Our starting design is a nanobody, set against an HTH psq-type domain-containing protein from Portunus trituberculatus.

The target: MAPKRPTPSTPSAAKKRKVLSLAQKMEVIESVEGGVGWTEAAKKFGLHEASVRTIYKARDKIRQSVH

The starting binder: QVQLVESGGGLVQAGDSLRLSCAASGRTASYYINGWFRQALGKEREFVAVITSSVGFTYYTDSVKGRFTISRDNAKNTVYLQMNSLKPEDTAVYYCARKEPRGPYNPNDLDEWDYWGQGTQVTVSS

Modelled complex:
Amino acid sequence: MAPKRPTPSTPSAAKKRKVLSLAQKMEVIESVEGGVGWTEAAKKFGLHEASVRTIYKARDKIRQSVH
Amino acid sequence: QVQLVESGGGLVQAGDSLRLSCAASGRTASYYINGWFRQALGKEREFVAVITSSVGFTYYTDSVKGRFTISRDNAKNTVYLQMNSLKPEDTAVYYCARKEPRGPYNPNDLDEWDYWGQGTQVTVSS
């Protein structure tokens, strides 16, 4: 039986996995292109910095999907 | 390649509003970033505002937040700067600029910007 290790309730602060729409991912991309740094974009969108970098790395694919 | 032409500058009194226009012509990429800069006499050119081409994300230097609004009309290939509640400290030559997106950058790094207009003078008297 799982201990309530990282589990309940609020372990989820560490697990704030936002499910972003393509449009929301485009907002992340365009904020970076507007001169917002990684840390500030992460703060603005409620994401980890790594997620912002991953979204930005995929920007060409995301743009194609929105079109 | 791309030519940028500013207009709408002039002499106004403190508290007045002005709207600057930046018309672009020539070849354009699908995803340009547009910005406004200003340079007061004896000072370095500084970033004012930016707008992106798709979503239209905007970002402003602190001293103009709440007073200036950047916008665009893609059909006219024109970018605007609405300047409200003007102060004498806003007196400067205003330049529009355009760049390709190349990843994170500092907007105040003038070398990041690929195309520049000739500038339009804004003078705000007390």

We number residues sequentially along each chain, without an antibody scheme. Every structure and outcome here is a model's prediction; nothing has been measured.

The binder's CDR2 gathers around the target's helical E30, with hydrogen bonds from T52 and the backbone of positions 54 to 56, while V55 and F57 pack alongside. In CDR3, P101 rests on target E33, P104 on V32 and W38, and Y105 and P107 reach the loop at G35. From CDR1, Y31 meets target R63 and I33 meets E33. We compare each mutant with the best design so far, the parent.

## Mutant 1: CDR2 and CDR3

The binder bearing V55→F/P101→Y/Y105→L is predicted to engage the target less tightly than the parent does. No reliable pose emerges. Leucine cannot make Y105's side-chain hydrogen bond to the target's E33 backbone, but either new aromatic ring could also be responsible.

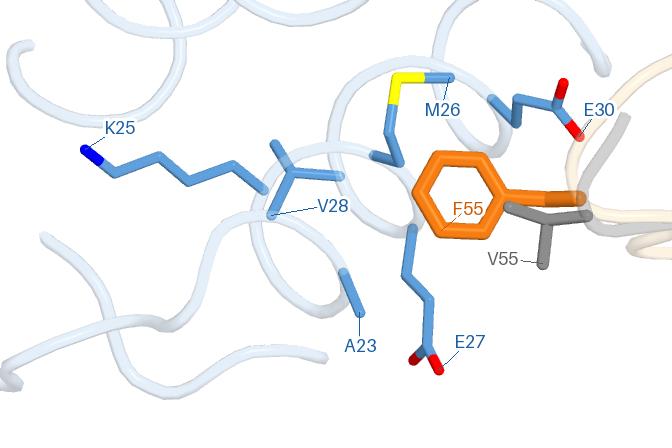
V55→F, overlaid on the parent's pose near target M26, E27 and E30, with the old side chain gray, the new one orange and target residues blue. The close-ups each come from a single predicted structure, whose polar contacts are dashed; some don't hold up in repeat predictions, and the text doesn't count them.

## Mutant 2: position 33

Against the parent, the I33→V variant loses on predicted affinity. Its placement is uncertain. Valine is one carbon shorter, so it may weaken the packing on target E33 in this parent.

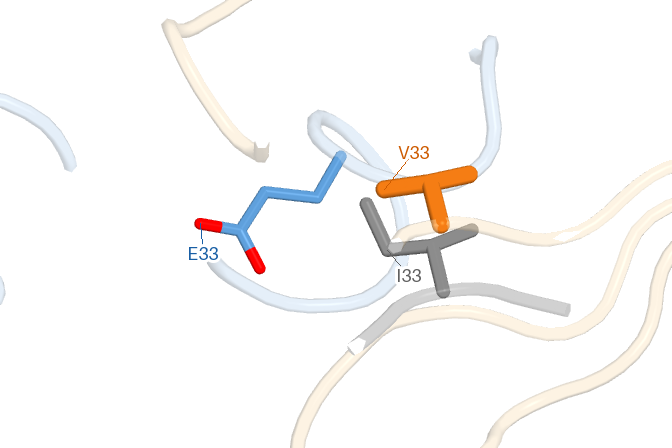
I33→V beside target E33.

## Mutant 3: CDR1 and CDR2

Once Y31→Q/T52→Y/S54→N is made, we expect a looser grip than the parent's. The model cannot settle on a pose. Y31 lay against target R63, and T52's compact hydroxyl bonded to E30, a job tyrosine may be too long for.

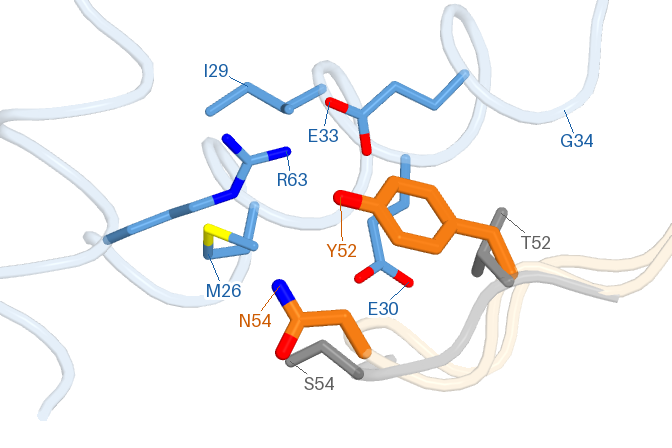
T52→Y/S54→N on the parent's pose, near target E30, E33 and R63.

## Mutant 4: positions 33, 53 and 55

With I33→R/S53→L/V55→Y, modelled binding is weaker than the parent's. All three side chains grow, near target E33, E30 and M26. Crowding is plausible, though we have no trustworthy pose to check.

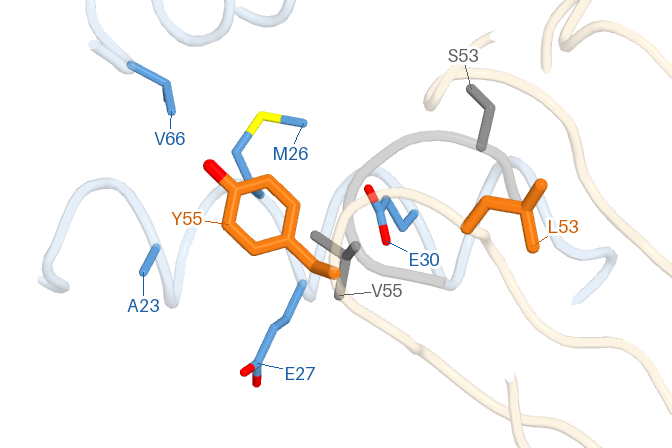
S53→L/V55→Y near target M26, E27 and E30.

## Mutant 5: positions 54 and 55

The S54→R/V55→I variant roughly ties with the parent on computed affinity, so we keep the parent. Arginine might suit the acidic target E30 and isoleucine the greasy M26, but the pose is too doubtful to show either.

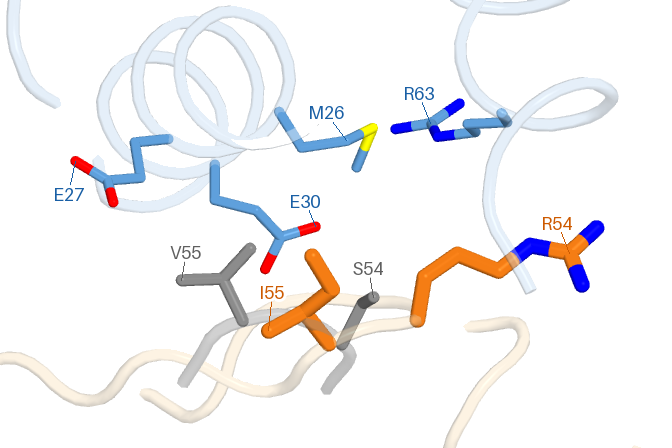
S54→R/V55→I near target M26, E27, E30 and R63.

## Mutant 6: position 101

Make P101→K, and the predicted grip is far tighter than the parent's. Proline packed on target E33, yet lysine finds no stable partner. Instead the whole binder shifts: S54 gains a hydrogen bond to target E30, Y59 settles on G35 and V36, and I33 and T52 give up packing. Perhaps removing proline frees the loop, or positive charge suits this acidic face. This is our new parent.

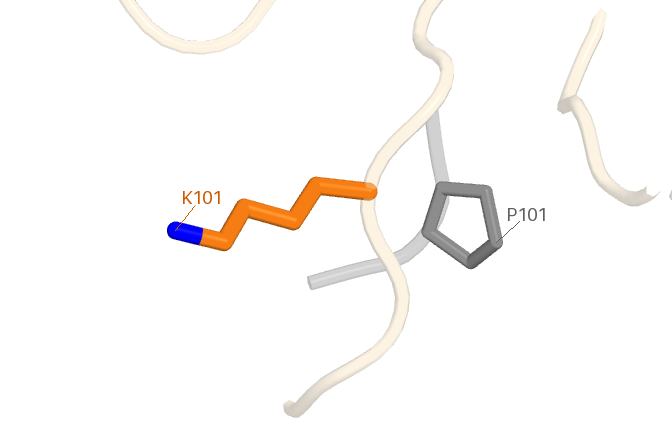
P101→K with the old binder overlaid on the new pose, and no target residue near enough to draw.

## Mutant 7: three aromatics

The binder bearing F57→L/Y59→F/Y105→T is predicted to bind less tightly than this parent. L57 retreats from target S31 and V36, F59 lacks the hydroxyl that bonded to E40, and T105 stops packing on G34 and G35. The binder's R102 also loses its salt bridge to target E33. New backbone bonds at 105 apparently fail to compensate.

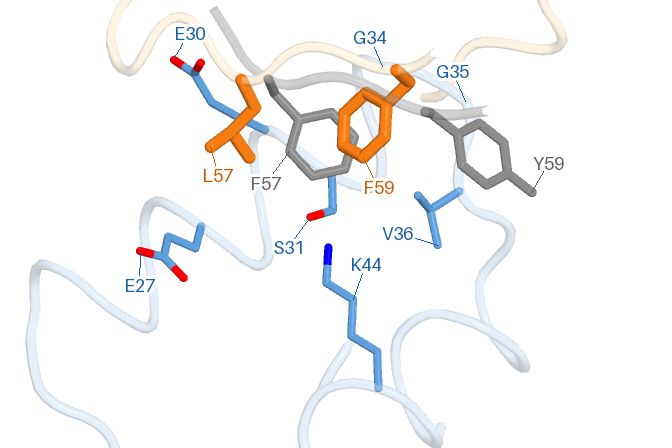
F57→L/Y59→F near target E30, S31 and V36.

## Mutant 8: position 104

Against the parent, P104→S loses heavily on predicted affinity. Proline nestled against target V32, W38 and Y56, and with serine no dependable pose remains. We can infer that this hydrophobic patch wants a nonpolar ring, whose rigidity may also shape CDR3.

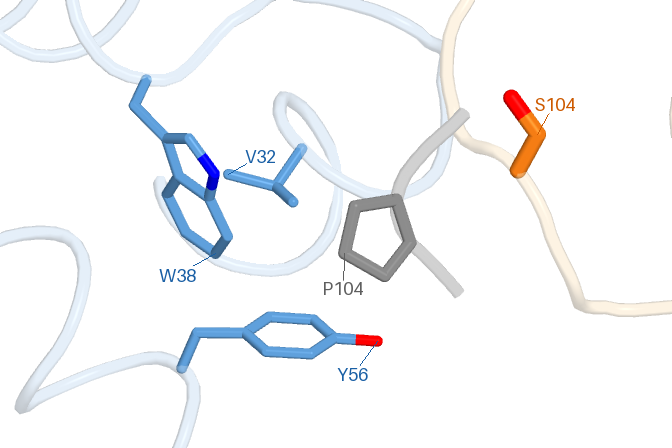
P104→S on the parent's pose, beside target V32, W38 and Y56.

## Mutant 9: positions 55 and 103

Once V55→I/G103→D is made, the binder should hold more loosely than the parent, by the model's estimate. I55 extends its packing from target E30 to M26 and E27, while D103 only grazes Y56. The contacts don't explain the loss, though an added negative charge near target E33 could.

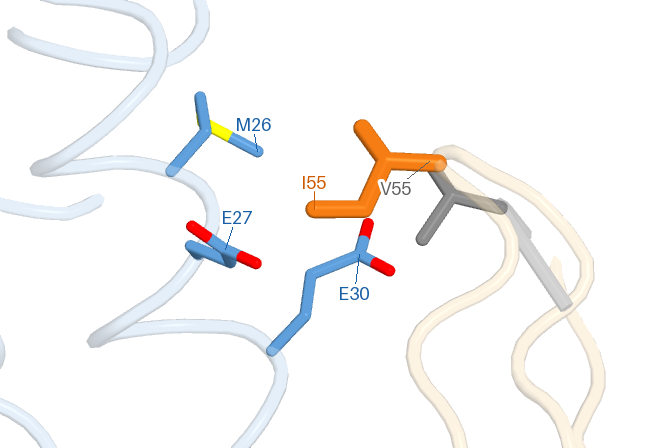
V55→I against target M26, E27 and E30.

## Mutant 10: positions 55 and 102

With V55→T/R102→Q, predicted binding is weaker than the parent's. T55 hydrogen-bonds to target E30. Q102 bonds to target R63, removing a like-charge encounter, but surrenders the salt bridge to E33. That charge pair may be worth more than the new hydrogen bonds.

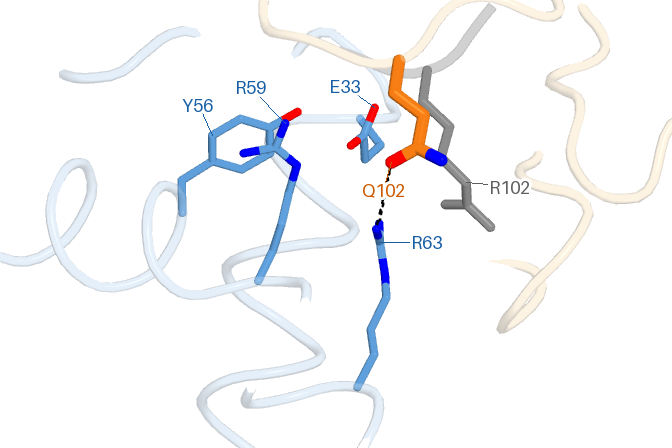
R102→Q near target E33 and R63.

## Mutant 11: positions 31 and 54

The Y31→N/S54→Y variant falls far behind the parent on computed affinity. Its pose is unresolved. Y31 only brushed target E33, whereas S54 hydrogen-bonded to E30, so we suspect the bulky ring at 54, without being able to isolate it.

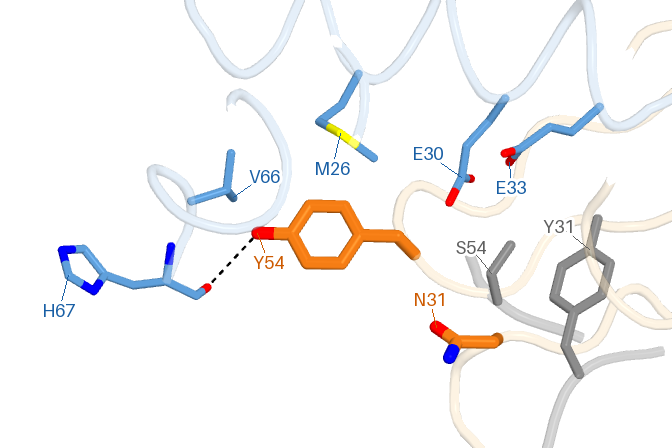
Y31→N/S54→Y near target M26, E30 and E33.

## Mutant 12: positions 55, 105 and 107

Make V55→I/Y105→F/P107→Y, and the modelled grip is far tighter than the parent's. I55 spreads over target M26, E27 and E30. F105 drops tyrosine's hydrogen bond but covers E33, G34 and G35, where glycines let a flat ring approach the backbone. Where proline touched only G35, Y107 pairs with that residue's backbone, packs on V36 and E40, and hydrogen-bonds to E40. That looks the richest gain, though the changes share the credit, and we carry all three forward.

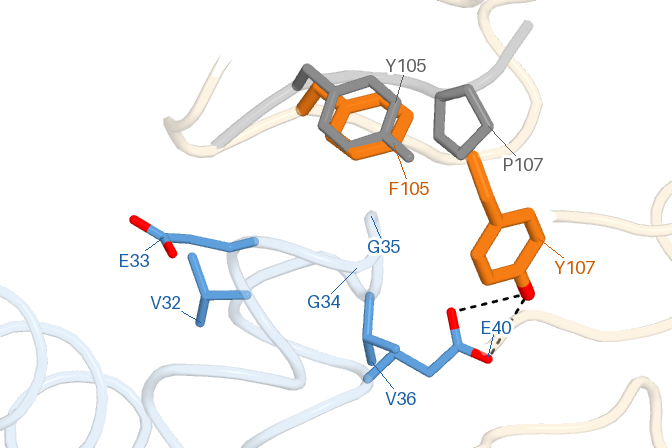
Y105→F/P107→Y along target E33, G34, G35, V36 and E40.

## Mutant 13: positions 33 and 103

The binder bearing I33→V/G103→N is predicted to engage more tightly than the parent. V33 eases off target G34, and N103, like glycine, only skims the surface. The gain seems indirect: the binder's R102 adds a salt bridge to target E30, and F105 pairs with the backbone of V32. So I33→V, unfavorable alone in the starting design, joins the parent along with N103.

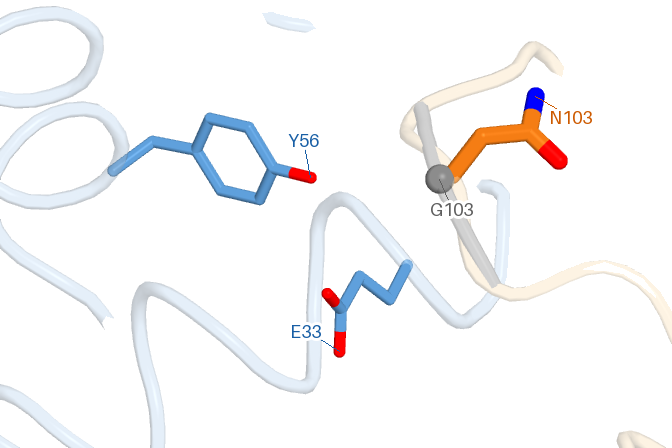
G103→N near target E33 and Y56.

## Mutant 14: positions 57 and 106

Against this parent, F57→Y/N106→P loses badly on predicted affinity. Y57 no longer reaches target V36, and the binder's Y107 loses its packing on V36 and E40. Position 106 hardly meets the target either way, but proline could bend the loop and displace its neighbor; the added hydroxyl at 57 is another suspect.

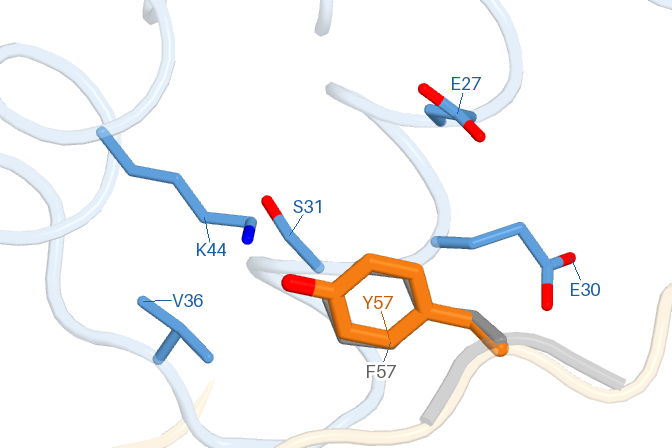
F57→Y near target E30, S31, V36 and K44.

## Mutant 15: within CDR3

Once N103→G/F105→M/Y107→R is made, we expect a looser grip than the parent's. G103 stays peripheral, while M105 loses target E33 and the backbone bond to V32. R107 forms a salt bridge with E40 but leaves V36 behind, and the binder's R102 loses its bridge to E30. The new charge pair seems a poor trade for these losses.

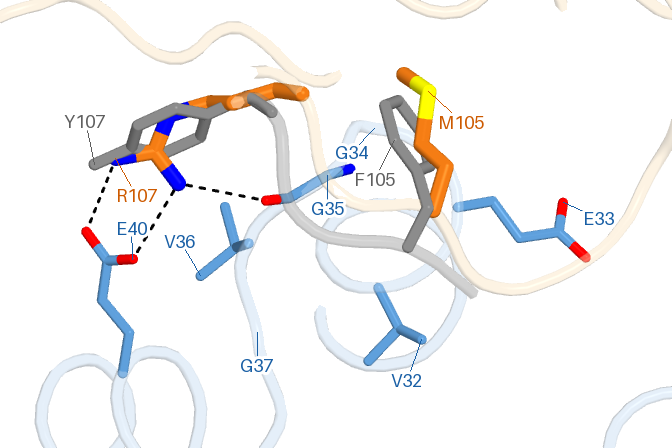
F105→M/Y107→R near target E33, G35, V36 and E40.

## Mutant 16: positions 52, 55 and 107

With T52→S/I55→T/Y107→L, computed binding is much weaker than the parent's. S52 loses the hydrogen bond to target E30, and T55 misses E27. L107 keeps the backbone pairing with G35 but reaches neither V36 nor E40. Each smaller side chain gives something up, and the costs probably add.

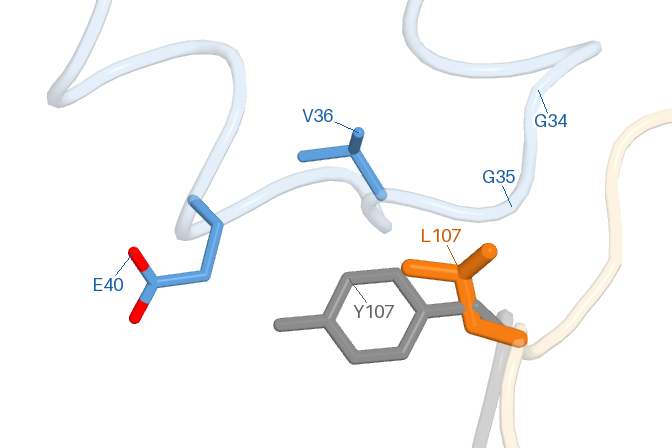
Y107→L near target G35, V36 and E40.

## Mutant 17: positions 102 and 105

The R102→Y/F105→R variant trails the parent widely on predicted affinity. We get no credible pose. Tyrosine cannot reproduce R102's salt bridges to target E30 and E33, and arginine at 105 replaces the ring that lay over G34 and G35.

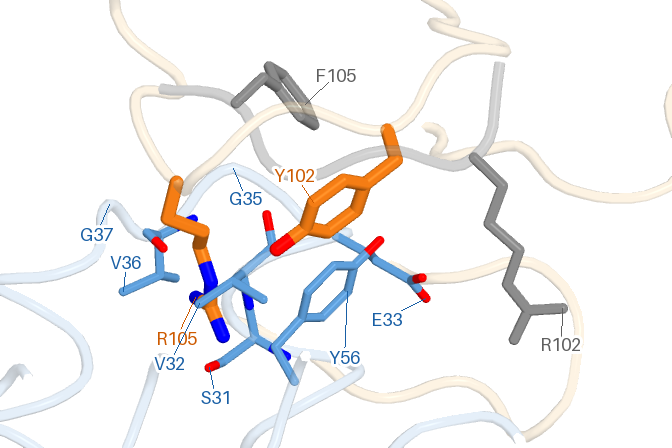
R102→Y/F105→R on the parent's pose, near target V32, E33 and G35.

## Mutant 18: positions 50 and 55

Make V50→Q/I55→K, and the predicted grip is far looser than the parent's. The model cannot place this binder with confidence. Despite the nearby target E27 and E30, lysine may be a poor substitute for isoleucine's packing. V50 scarcely touched target G34, so glutamine might instead disturb the binder itself.

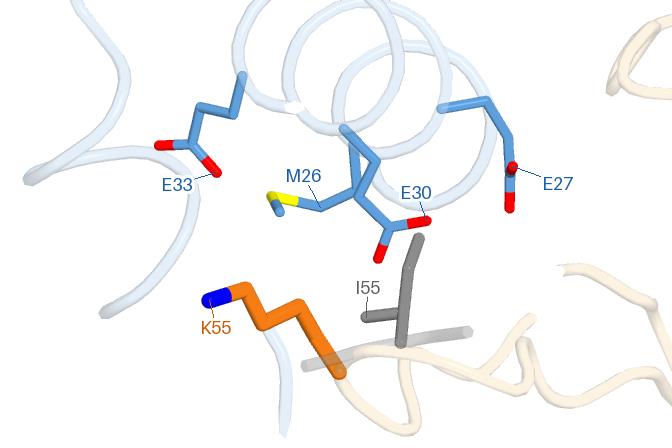
I55→K near target M26, E27 and E30.

## Mutant 19: within CDR2

The binder bearing V50→Q/I55→N/F57→Q is predicted to engage far less tightly than the parent. Again the pose is uncertain. Polar amides replace the hydrophobic side chains covering target M26, S31 and V36, although V50→Q, shared with the previous mutant, could explain both results.

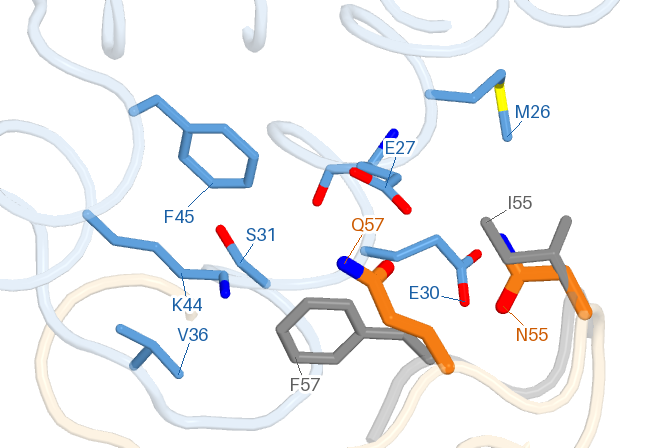
I55→N/F57→Q on the parent's pose, near target M26, E30, S31 and V36.

## What the target wants

The overall best is mutant 13, carrying I33→V/V55→I/P101→K/G103→N/Y105→F/P107→Y. Its interface is confidently modelled, and its predicted binding is far stronger than the starting design's.

Its sequence: QVQLVESGGGLVQAGDSLRLSCAASGRTASYYVNGWFRQALGKEREFVAVITSSIGFTYYTDSVKGRFTISRDNAKNTVYLQMNSLKPEDTAVYYCARKEKRNPFNYNDLDEWDYWGQGTQVTVSS

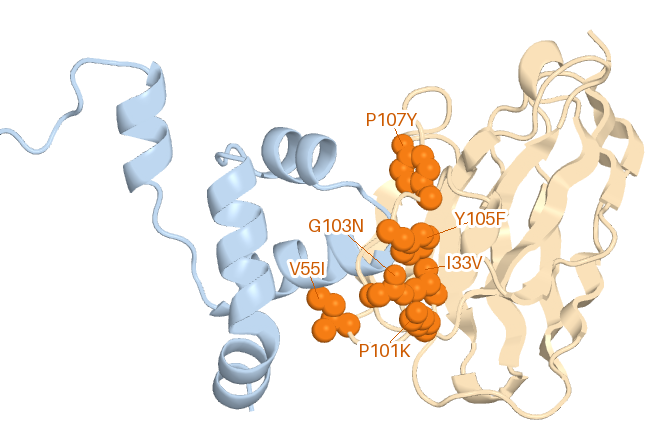
The final complex, with the target pale blue, the binder pale orange and the changed side chains as orange spheres.

For the target's acidic helix, the predictions favor small hydroxyl side chains at binder positions 52 and 54, bonding to E30, and arginine at 102, bridging E30 and E33. Around these they favor nonpolar packing: the binder's I55 on target M26 and E27, F57 on S31 and V36, P104 on V32, W38 and Y56, and F105 across the glycines. Tyrosines at 59 and 107 each cover target V36 and hydrogen-bond to E40. Lysine beats proline at 101 without a lasting contact of its own.

Above all, the predictions argue against trading P104 for serine. More tentatively, since these changes came in groups, they discourage bulky rings at 52 to 55, polar side chains at 50, 55 and 57, an acid at 103, proline at 106, and giving up the charge at 102 or the rings at 105 and 107.